# Binder variants against a Pseudoalteromonas DUF695 protein

The target is a DUF695 domain-containing protein from Pseudoalteromonas.

Target sequence: MKIPAANSAPWNIAESDNGGMPRLIRYRTDLAPFIANSDYPQRLVIIWEYDADNLNGMPSTEQSETMKCFENALDATLDSDRLAVLSLVFTCNGSREWHYYINRVDEVGLRINTALSEFPKLPIHLQVENDPEWEQISLVYQICGV

Starting minibinder: MRFYLKIERKGEVLIEFTLRESPREFISILRDLHNSISERYPLSSVIRVIIENIDLREIIEVDLTLEEFGELIRELEEAEQ

Predicted complex (target, then binder):
Amino acid sequence: MKIPAANSAPWNIAESDNGGMPRLIRYRTDLAPFIANSDYPQRLVIIWEYDADNLNGMPSTEQSETMKCFENALDATLDSDRLAVLSLVFTCNGSREWHYYINRVDEVGLRINTALSEFPKLPIHLQVENDPEWEQISLVYQICGV
Amino acid sequence: MRFYLKIERKGEVLIEFTLRESPREFISILRDLHNSISERYPLSSVIRVIIENIDLREIIEVDLTLEEFGELIRELEEAEQ
């Protein structure tokens, strides 16, 4: 069974309170059949830090538009062959995190830097963690009733 | 254990990330990266490799050919045994 494309997936938005700051969770709802897919044992988190003065921890319209361009560029290079599967996006307190399930960081990391070579330097950091059971998206599904 | 890796070629970043893994798994990823990069560039190509073990505050920054990078990885694999 092939994992569906992220840009045609159904997406929901949830909000929670993180120590008095709102946390937005944008997540796709079609990954339940693929939980713990053995081809994707790692989770790549791309963390974008932005100035959220006077916006209750949220990005400005201009920052959001730039993030959308970034997301579209990554989708074009990573999702077409499902090299990385975007599962959810957290936004809270001056930070936005894109969570991808991946097989291994080597090819994914190389593609990301190639895809971003035409962008000015973005305020992003890449972190990789093992998540063979897909616990992060599973927790979101459990909380949100998926 | 937390590792930082950055590999550059001719001033261009090829890959950069932080990884929370065992030393053995980190070395395995270095091997995979060497294989992937060697598909794109000849073994005589020079790269800059920056590796930091963040928890131990140990950092390596060297210019190597891809062939020499492969030799470094082999030494790391042997030392981990």

All structures and binding effects described here are inferred by computation, not observed in experiments.

## Step 1: Glu16 and Thr18

The binder's second strand takes phenylalanine in place of Glu16 and tyrosine in place of Thr18, and predicted binding is far weaker. In the starting design, Glu16 only grazes target Asn113 and Leu126, while Thr18 pairs its backbone with target Leu126 and Val128, as neighbouring strands do in a sheet. The variant cannot be placed reliably on the target, and neither change can be blamed alone. The start remains the running best.

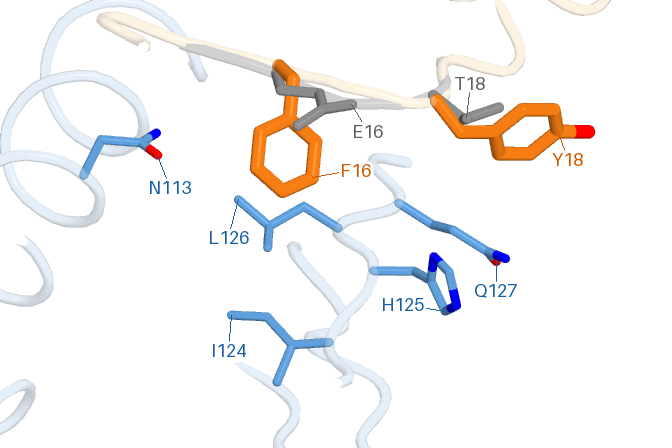
Phenylalanine in place of Glu16 and tyrosine in place of Thr18, overlaid on the earlier pose, with old side chains gray, new ones orange and target residues, including Asn113 and Leu126, blue. Dashes in these pictures mark polar contacts in a single prediction; the text follows the consensus of the predictions, so the two can differ.

## Step 2: Arg40

With valine in place of Arg40, on the binder's first helix, the design ranks lower. Arginine's long side chain rests against target Leu110. Short, branched valine may lack that reach and is less suited to a helix, but the modelled complex is too uncertain to confirm either explanation. Arg40 stays.

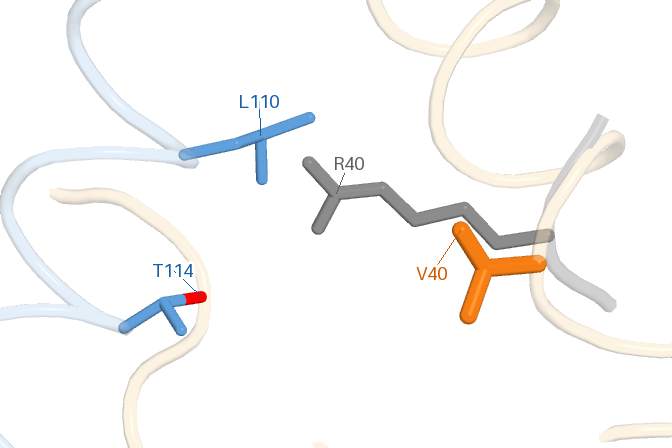
Valine in place of Arg40, with target Leu110 and Thr114.

## Step 3: Glu16 and Ser28

Phenylalanine in place of Glu16, now with tryptophan in place of Ser28, makes predicted binding much weaker. Ser28, on the binder helix, hydrogen-bonds to target Arg104 through a small hydroxyl that tryptophan cannot imitate. No dependable arrangement emerges, and both changes are dropped.

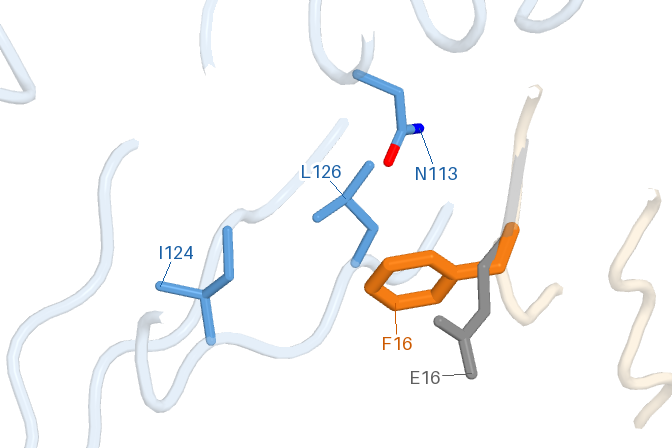
Phenylalanine in place of Glu16, overlaid on the earlier pose near target Asn113, Ile124 and Leu126.

## Step 4: Glu21

With methionine in place of Glu21 on the binder strand, the design ranks far higher. Glutamate hydrogen-bonds to target Asn130, whereas methionine only brushes that residue and Val128. Binder Glu25 takes over the bond to Asn130, and binder Arg40 gains a salt bridge to target Glu107, although binder Glu39 also approaches that like charge.

Since methionine touches so little, the benefit may come from removing a charge and letting the neighbours settle differently. This variant becomes the running best.

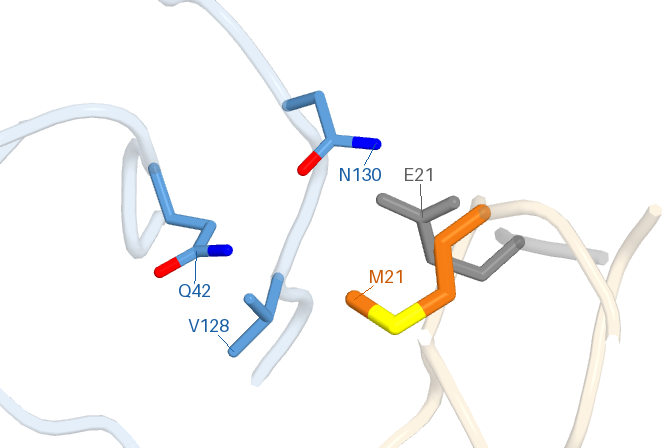
Methionine in place of Glu21, with target Gln42, Val128 and Asn130.

## Step 5: Ile15 and Glu16

The strand receives glutamate in place of Ile15 and lysine in place of Glu16, and predicted binding is far weaker. Ile15 lies against Gly109 of the target helix, where the absence of a side chain leaves room for a nonpolar partner. Burying a charge there could be costly, as could reversing the charge at binder position 16. The variant has no trustworthy placement and is set aside.

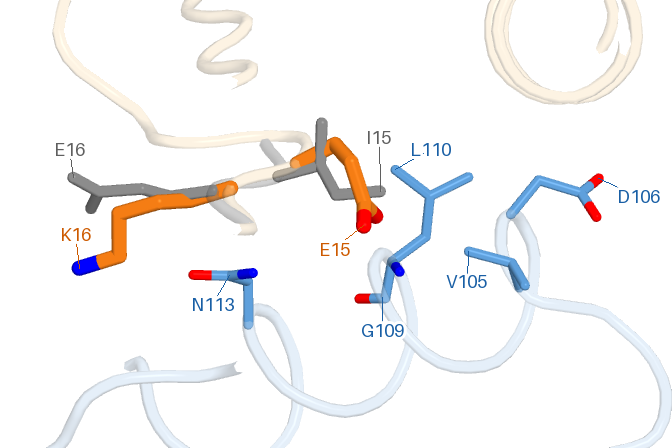
Glutamate in place of Ile15 and lysine in place of Glu16, overlaid on the earlier pose near target Asp106, Gly109 and Asn113.

## Step 6: Leu33

Phenylalanine in place of Leu33 on the binder helix ranks lower. Leucine touches target Asp106, and the ring reaches Val105 as well. Elsewhere, binder Val13 gains a backbone hydrogen bond to target Asn113, but binder Arg40 loses its salt bridge. The larger residue may shift the helix, at a cost the added contacts do not repay. The running best is unchanged.

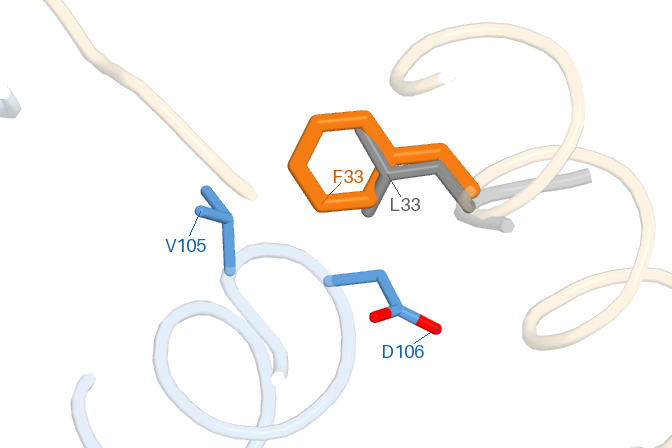
Phenylalanine in place of Leu33, with target Val105 and Asp106.

## Step 7: Leu14 and Arg40

Proline in place of Leu14 and methionine in place of Arg40 leave predicted binding about the same. The backbone hydrogen bond to target Asn113 passes from binder position 14 to Val13. Methionine gives up the salt bridge to target Glu107 but still covers Leu110. Together with the valine result, this suggests that length matters more than charge at position 40. Neither change is kept.

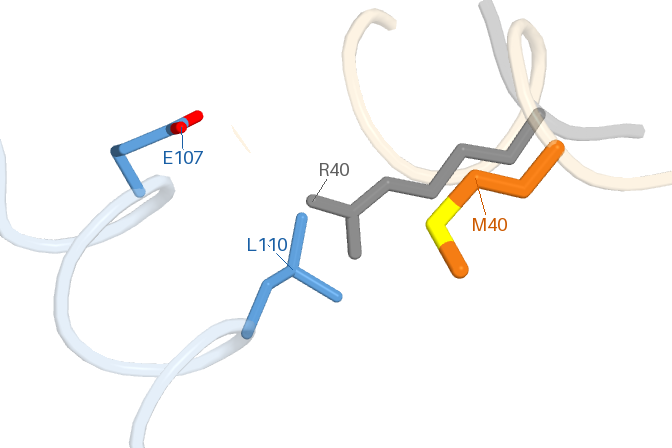
Methionine in place of Arg40, with target Glu107 and Leu110.

## Step 8: Glu16 and Glu25

With serine in place of Glu16 and asparagine in place of Glu25, the design ranks far lower. Both changes shorten a side chain and remove a negative charge. Glu25 reaches from the binder helix to target Asn130, and asparagine might fall short, though the variant's position is too uncertain to tell. Both glutamates stay.

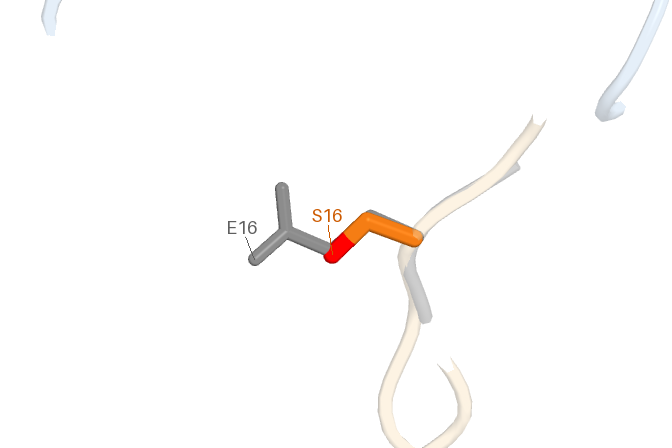
Serine in place of Glu16, overlaid on the earlier pose, with no target residue near enough to draw.

## Step 9: Ile15 and Leu19

Phenylalanine in place of Ile15 and methionine in place of Leu19 give much weaker predicted binding. On the target helix, the ring extends the contact from Gly109 to Val105 and Asp106. Methionine, however, only skims target Val128, against which leucine sits firmly. Crowding at one end of the binder strand or looser packing at the other could be responsible, and the pair is discarded.

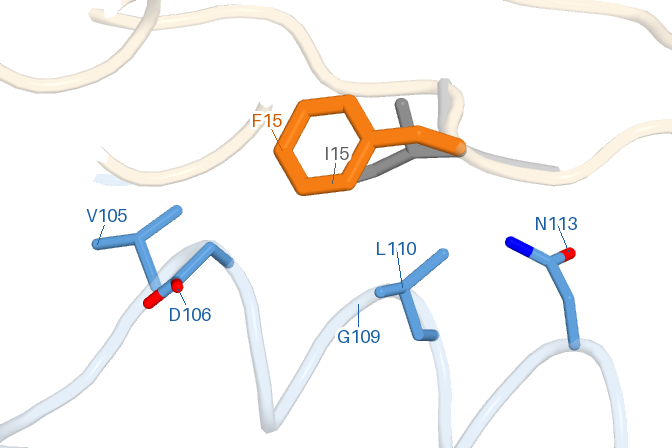
Phenylalanine in place of Ile15, with target Val105, Asp106 and Gly109.

## Step 10: Thr18 and Arg20

Given isoleucine in place of Thr18 and lysine in place of Arg20, the design ranks about level with the running best. The backbone bonds to target Leu126 and Val128 persist, and lysine forms the same salt bridge to target Glu129 as arginine. Strand pairing uses main-chain atoms, which probably explains the tolerance. Neither change is carried forward.

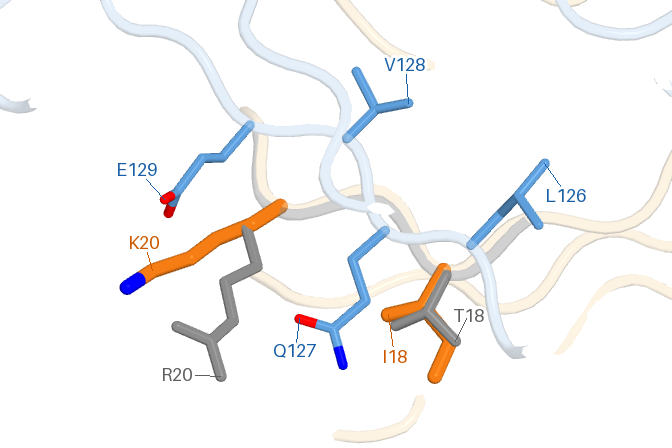
Isoleucine in place of Thr18 and lysine in place of Arg20, along target Leu126 to Glu129.

## Step 11: Leu19

With phenylalanine in place of Leu19, predicted binding is weaker. The ring keeps leucine's contact with target Val128 and adds Val105, but binder Ile37 comes away from target Leu110. Extra bulk on the strand may disturb the seating of the binder helix. Leu19 is retained.

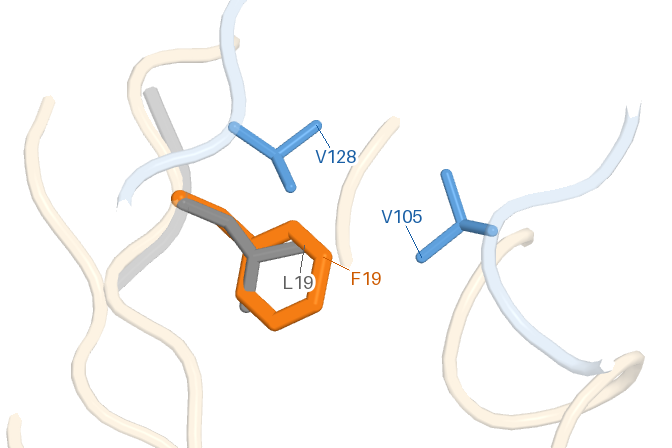
Phenylalanine in place of Leu19, with target Val105 and Val128.

## Step 12: Leu14 and Phe17

The strand takes phenylalanine in place of Leu14 and tyrosine in place of Phe17, and the ranking is essentially unchanged. Phe17 touches both the target helix, at Val105 and Gly109, and the target strand, at Leu126 and Val128. Tyrosine keeps these contacts, reaches target Leu44 and hydrogen-bonds to the helix backbone, while binder Phe14 adds contact with target Leu110. The cost of taking a hydroxyl out of water may offset the gains. The running best stands.

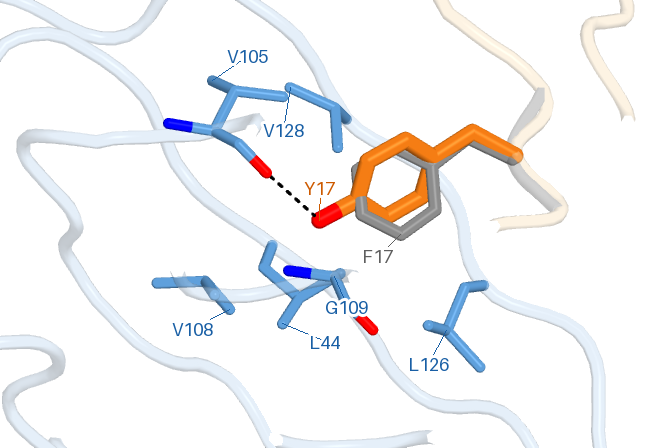
Tyrosine in place of Phe17, among target Leu44, Val105, Gly109, Leu126 and Val128.

## Step 13: Leu14 and Ser36

Serine in place of Leu14 with tryptophan in place of Ser36 ranks far lower. On the binder helix, Ser36 hydrogen-bonds to target Asp106 and Glu107, a close polar fit that a large ring could disrupt. Serine at position 14 might also loosen the strand whose backbone meets target Asn113. There is no reliable complex to inspect, and both changes are dropped.

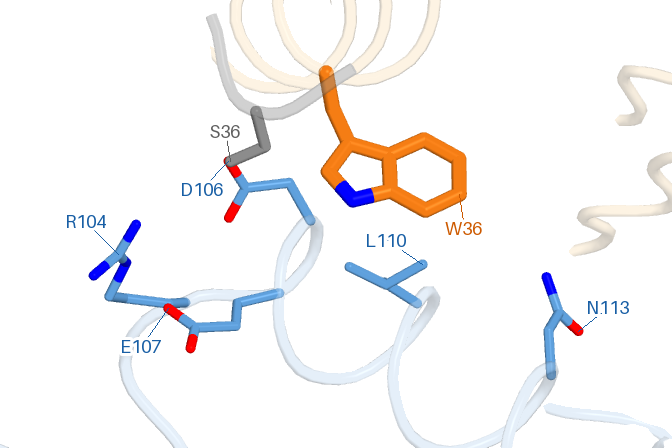
Tryptophan in place of Ser36, with target Asp106, Glu107 and Leu110.

## Step 14: Glu16 and Glu25

With glutamine in place of both Glu16 and Glu25, predicted binding is far weaker. Gln25 still hydrogen-bonds to target Asn130, and Gln16 remains at the fringe near target Leu126, so the contacts do not explain the drop. Because glutamine is close to glutamate in size, lost charge is a plausible cause. The variant is not kept.

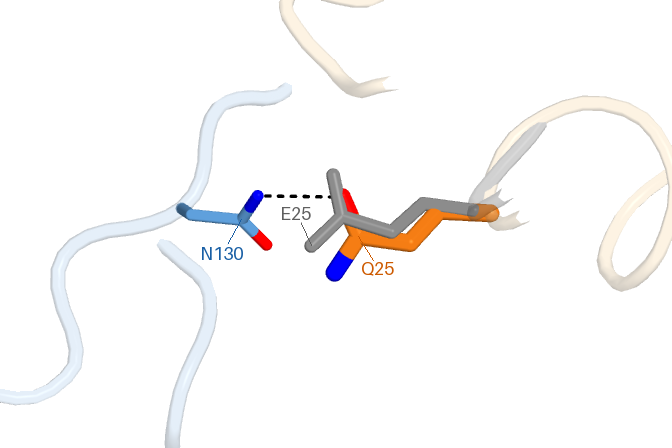
Glutamine in place of Glu25, with target Asn130.

## Step 15: Glu16 and Arg40

Glutamine in place of Glu16, paired with phenylalanine in place of Arg40, ranks much lower. Unlike arginine, the ring holds neither target Glu107 nor Leu110, and binder Leu14 loses its backbone bond to target Asn113. Gln16 makes only a glancing contact. Every variant replacing Glu16 has fared badly, which suggests that it matters, though a second change is always present. The running best is still the design from step 4.

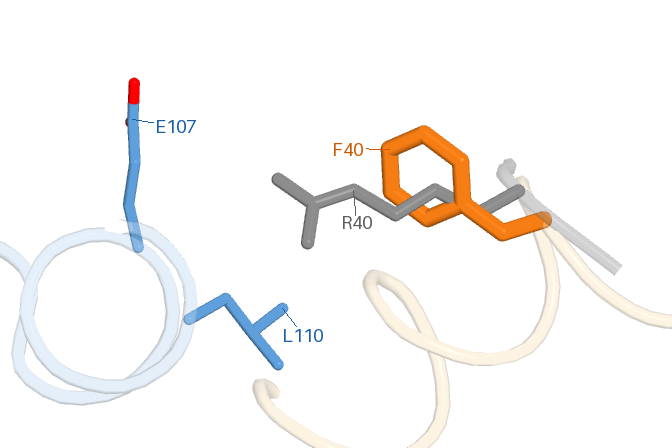
Phenylalanine in place of Arg40, with target Glu107 and Leu110.

## Step 16: Thr18 and Met21

Serine in place of both Thr18 and Met21 leaves predicted binding much as it is. Ser18 keeps the strand pairing and adds a hydrogen bond to target His125. Ser21 makes no lasting contact, and the salt bridge from binder Arg40 disappears. This fits the idea that step 4 owes more to removing glutamate than to adding methionine. Thr18 and Met21 remain.

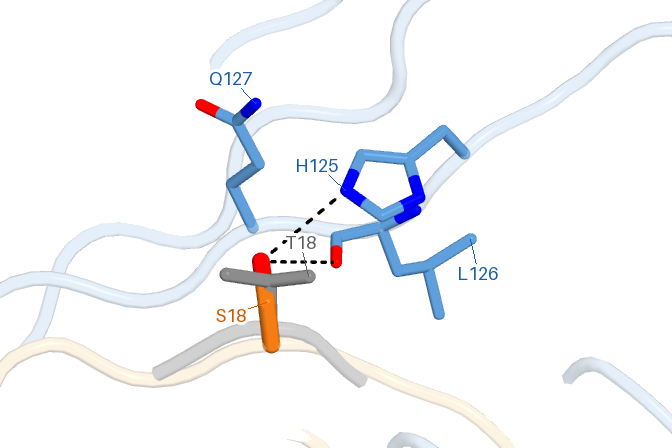
Serine in place of Thr18, with target His125, Leu126 and Gln127.

## Step 17: Phe17

Tryptophan in place of Phe17 makes predicted binding far weaker. Both rings touch target Val105, Gly109, Leu126 and Val128, but with tryptophan the backbone bond from binder Leu14 to target Asn113 is lost. The double ring may be too large for the space between the target's helix and strand. The change is rejected.

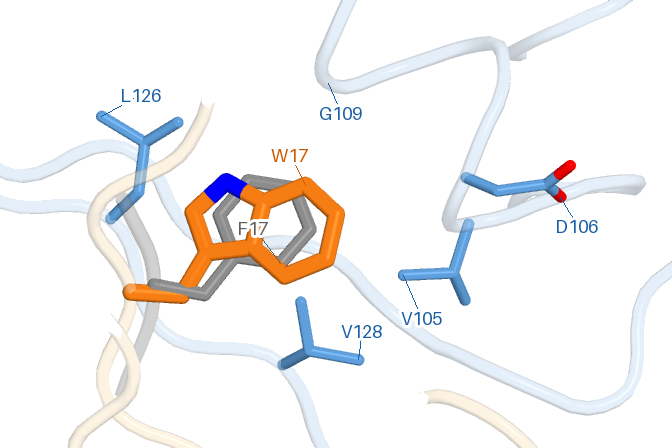
Tryptophan in place of Phe17, among target Val105, Gly109, Leu126 and Val128.

## Step 18: Leu33 and Ile37

The binder helix takes phenylalanine in place of Leu33 and leucine in place of Ile37, and the design ranks higher. Phe33 again adds target Val105 to its contact with Asp106, and Leu37 meets target Leu110 as isoleucine does. Binder Leu14 loses its bond to target Asn113, so that bond appears dispensable.

Phe33 alone ranks lower in step 6, so Leu37 makes the difference in its presence, perhaps because its different branching helps the helix accommodate the ring. Leu37 alone is untested. Both changes join Met21 in the running best.

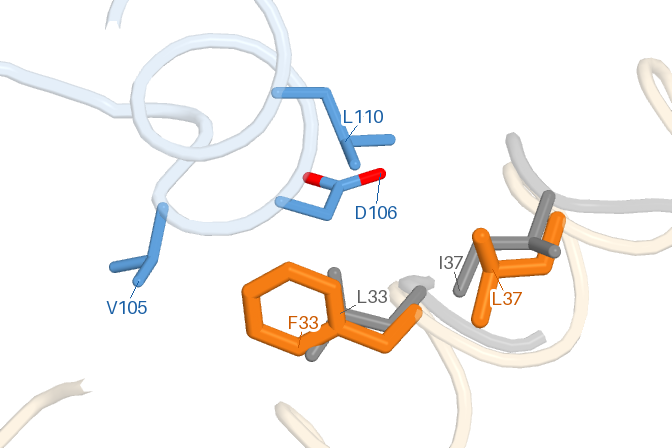
Phenylalanine in place of Leu33 and leucine in place of Ile37, with target Val105, Asp106 and Leu110.

## Step 19: Phe17 and Thr18

With isoleucine in place of Phe17 and methionine in place of Thr18, predicted binding is stronger. Isoleucine keeps target Leu126 and Val128 but gives up Leu44, Val105 and Gly109. Methionine preserves the backbone pairing and lays its side chain against target Gln127. A smaller, strand-favoring residue at 17 may fit better now that Phe33 is present, or the new contact at 18 may help; the effects cannot be separated. Both changes are kept.

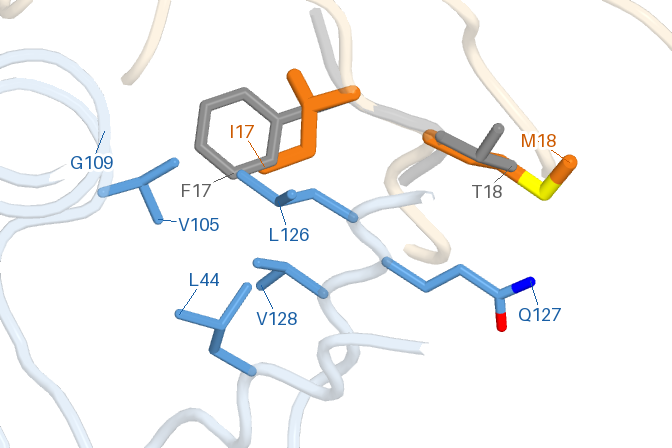
Isoleucine in place of Phe17 and methionine in place of Thr18, with target Val105, Leu126, Gln127 and Val128.

## The resulting design

The best design overall comes from step 19. It carries Ile17, Met18, Met21, Phe33 and Leu37, ranks far higher than the start and has a confidently predicted interface.

Final sequence: MRFYLKIERKGEVLIEIMLRMSPREFISILRDFHNSLSERYPLSSVIRVIIENIDLREIIEVDLTLEEFGELIRELEEAEQ

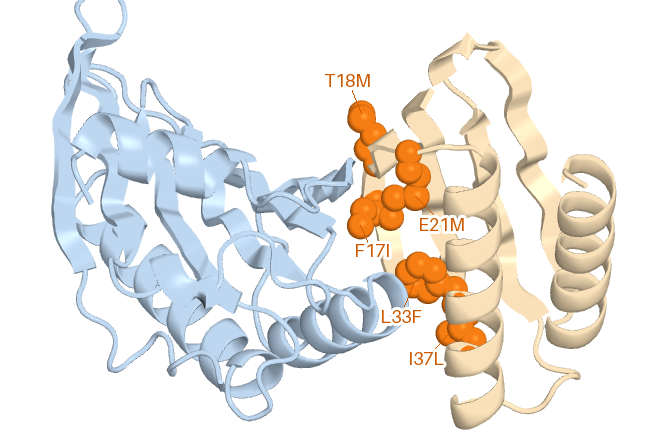
The whole final complex, with the target pale blue, the binder pale orange and side chains that differ from the start as orange spheres.

## What this target wants from a binder

The predictions favor a binder strand that pairs with target Leu126 and Val128 through the backbone of positions 18 and 20, where side chains can vary. Nonpolar residues of moderate size at binder positions 15, 17 and 19 cover target Gly109, Leu126 and Val128.

On the binder helix, they favor nonpolar Ile29 against target Val105, Phe33 together with Leu37 across target Val105, Asp106 and Leu110, a small hydrogen-bonding residue at 36 and a long, flexible one at 40. Binder position 21 does better uncharged than as glutamate, with Glu25 supplying the bond to target Asn130.

The predictions argue against tryptophan at 17, phenylalanine at 19, valine at 40 and Phe33 without Leu37. On the less direct evidence of paired changes, they also discourage charge or bulk at 15, tryptophan at 28 or 36, and replacing Glu16 or Glu25. Added contacts alone are a poor guide, since several larger side chains touch more of the target yet rank lower.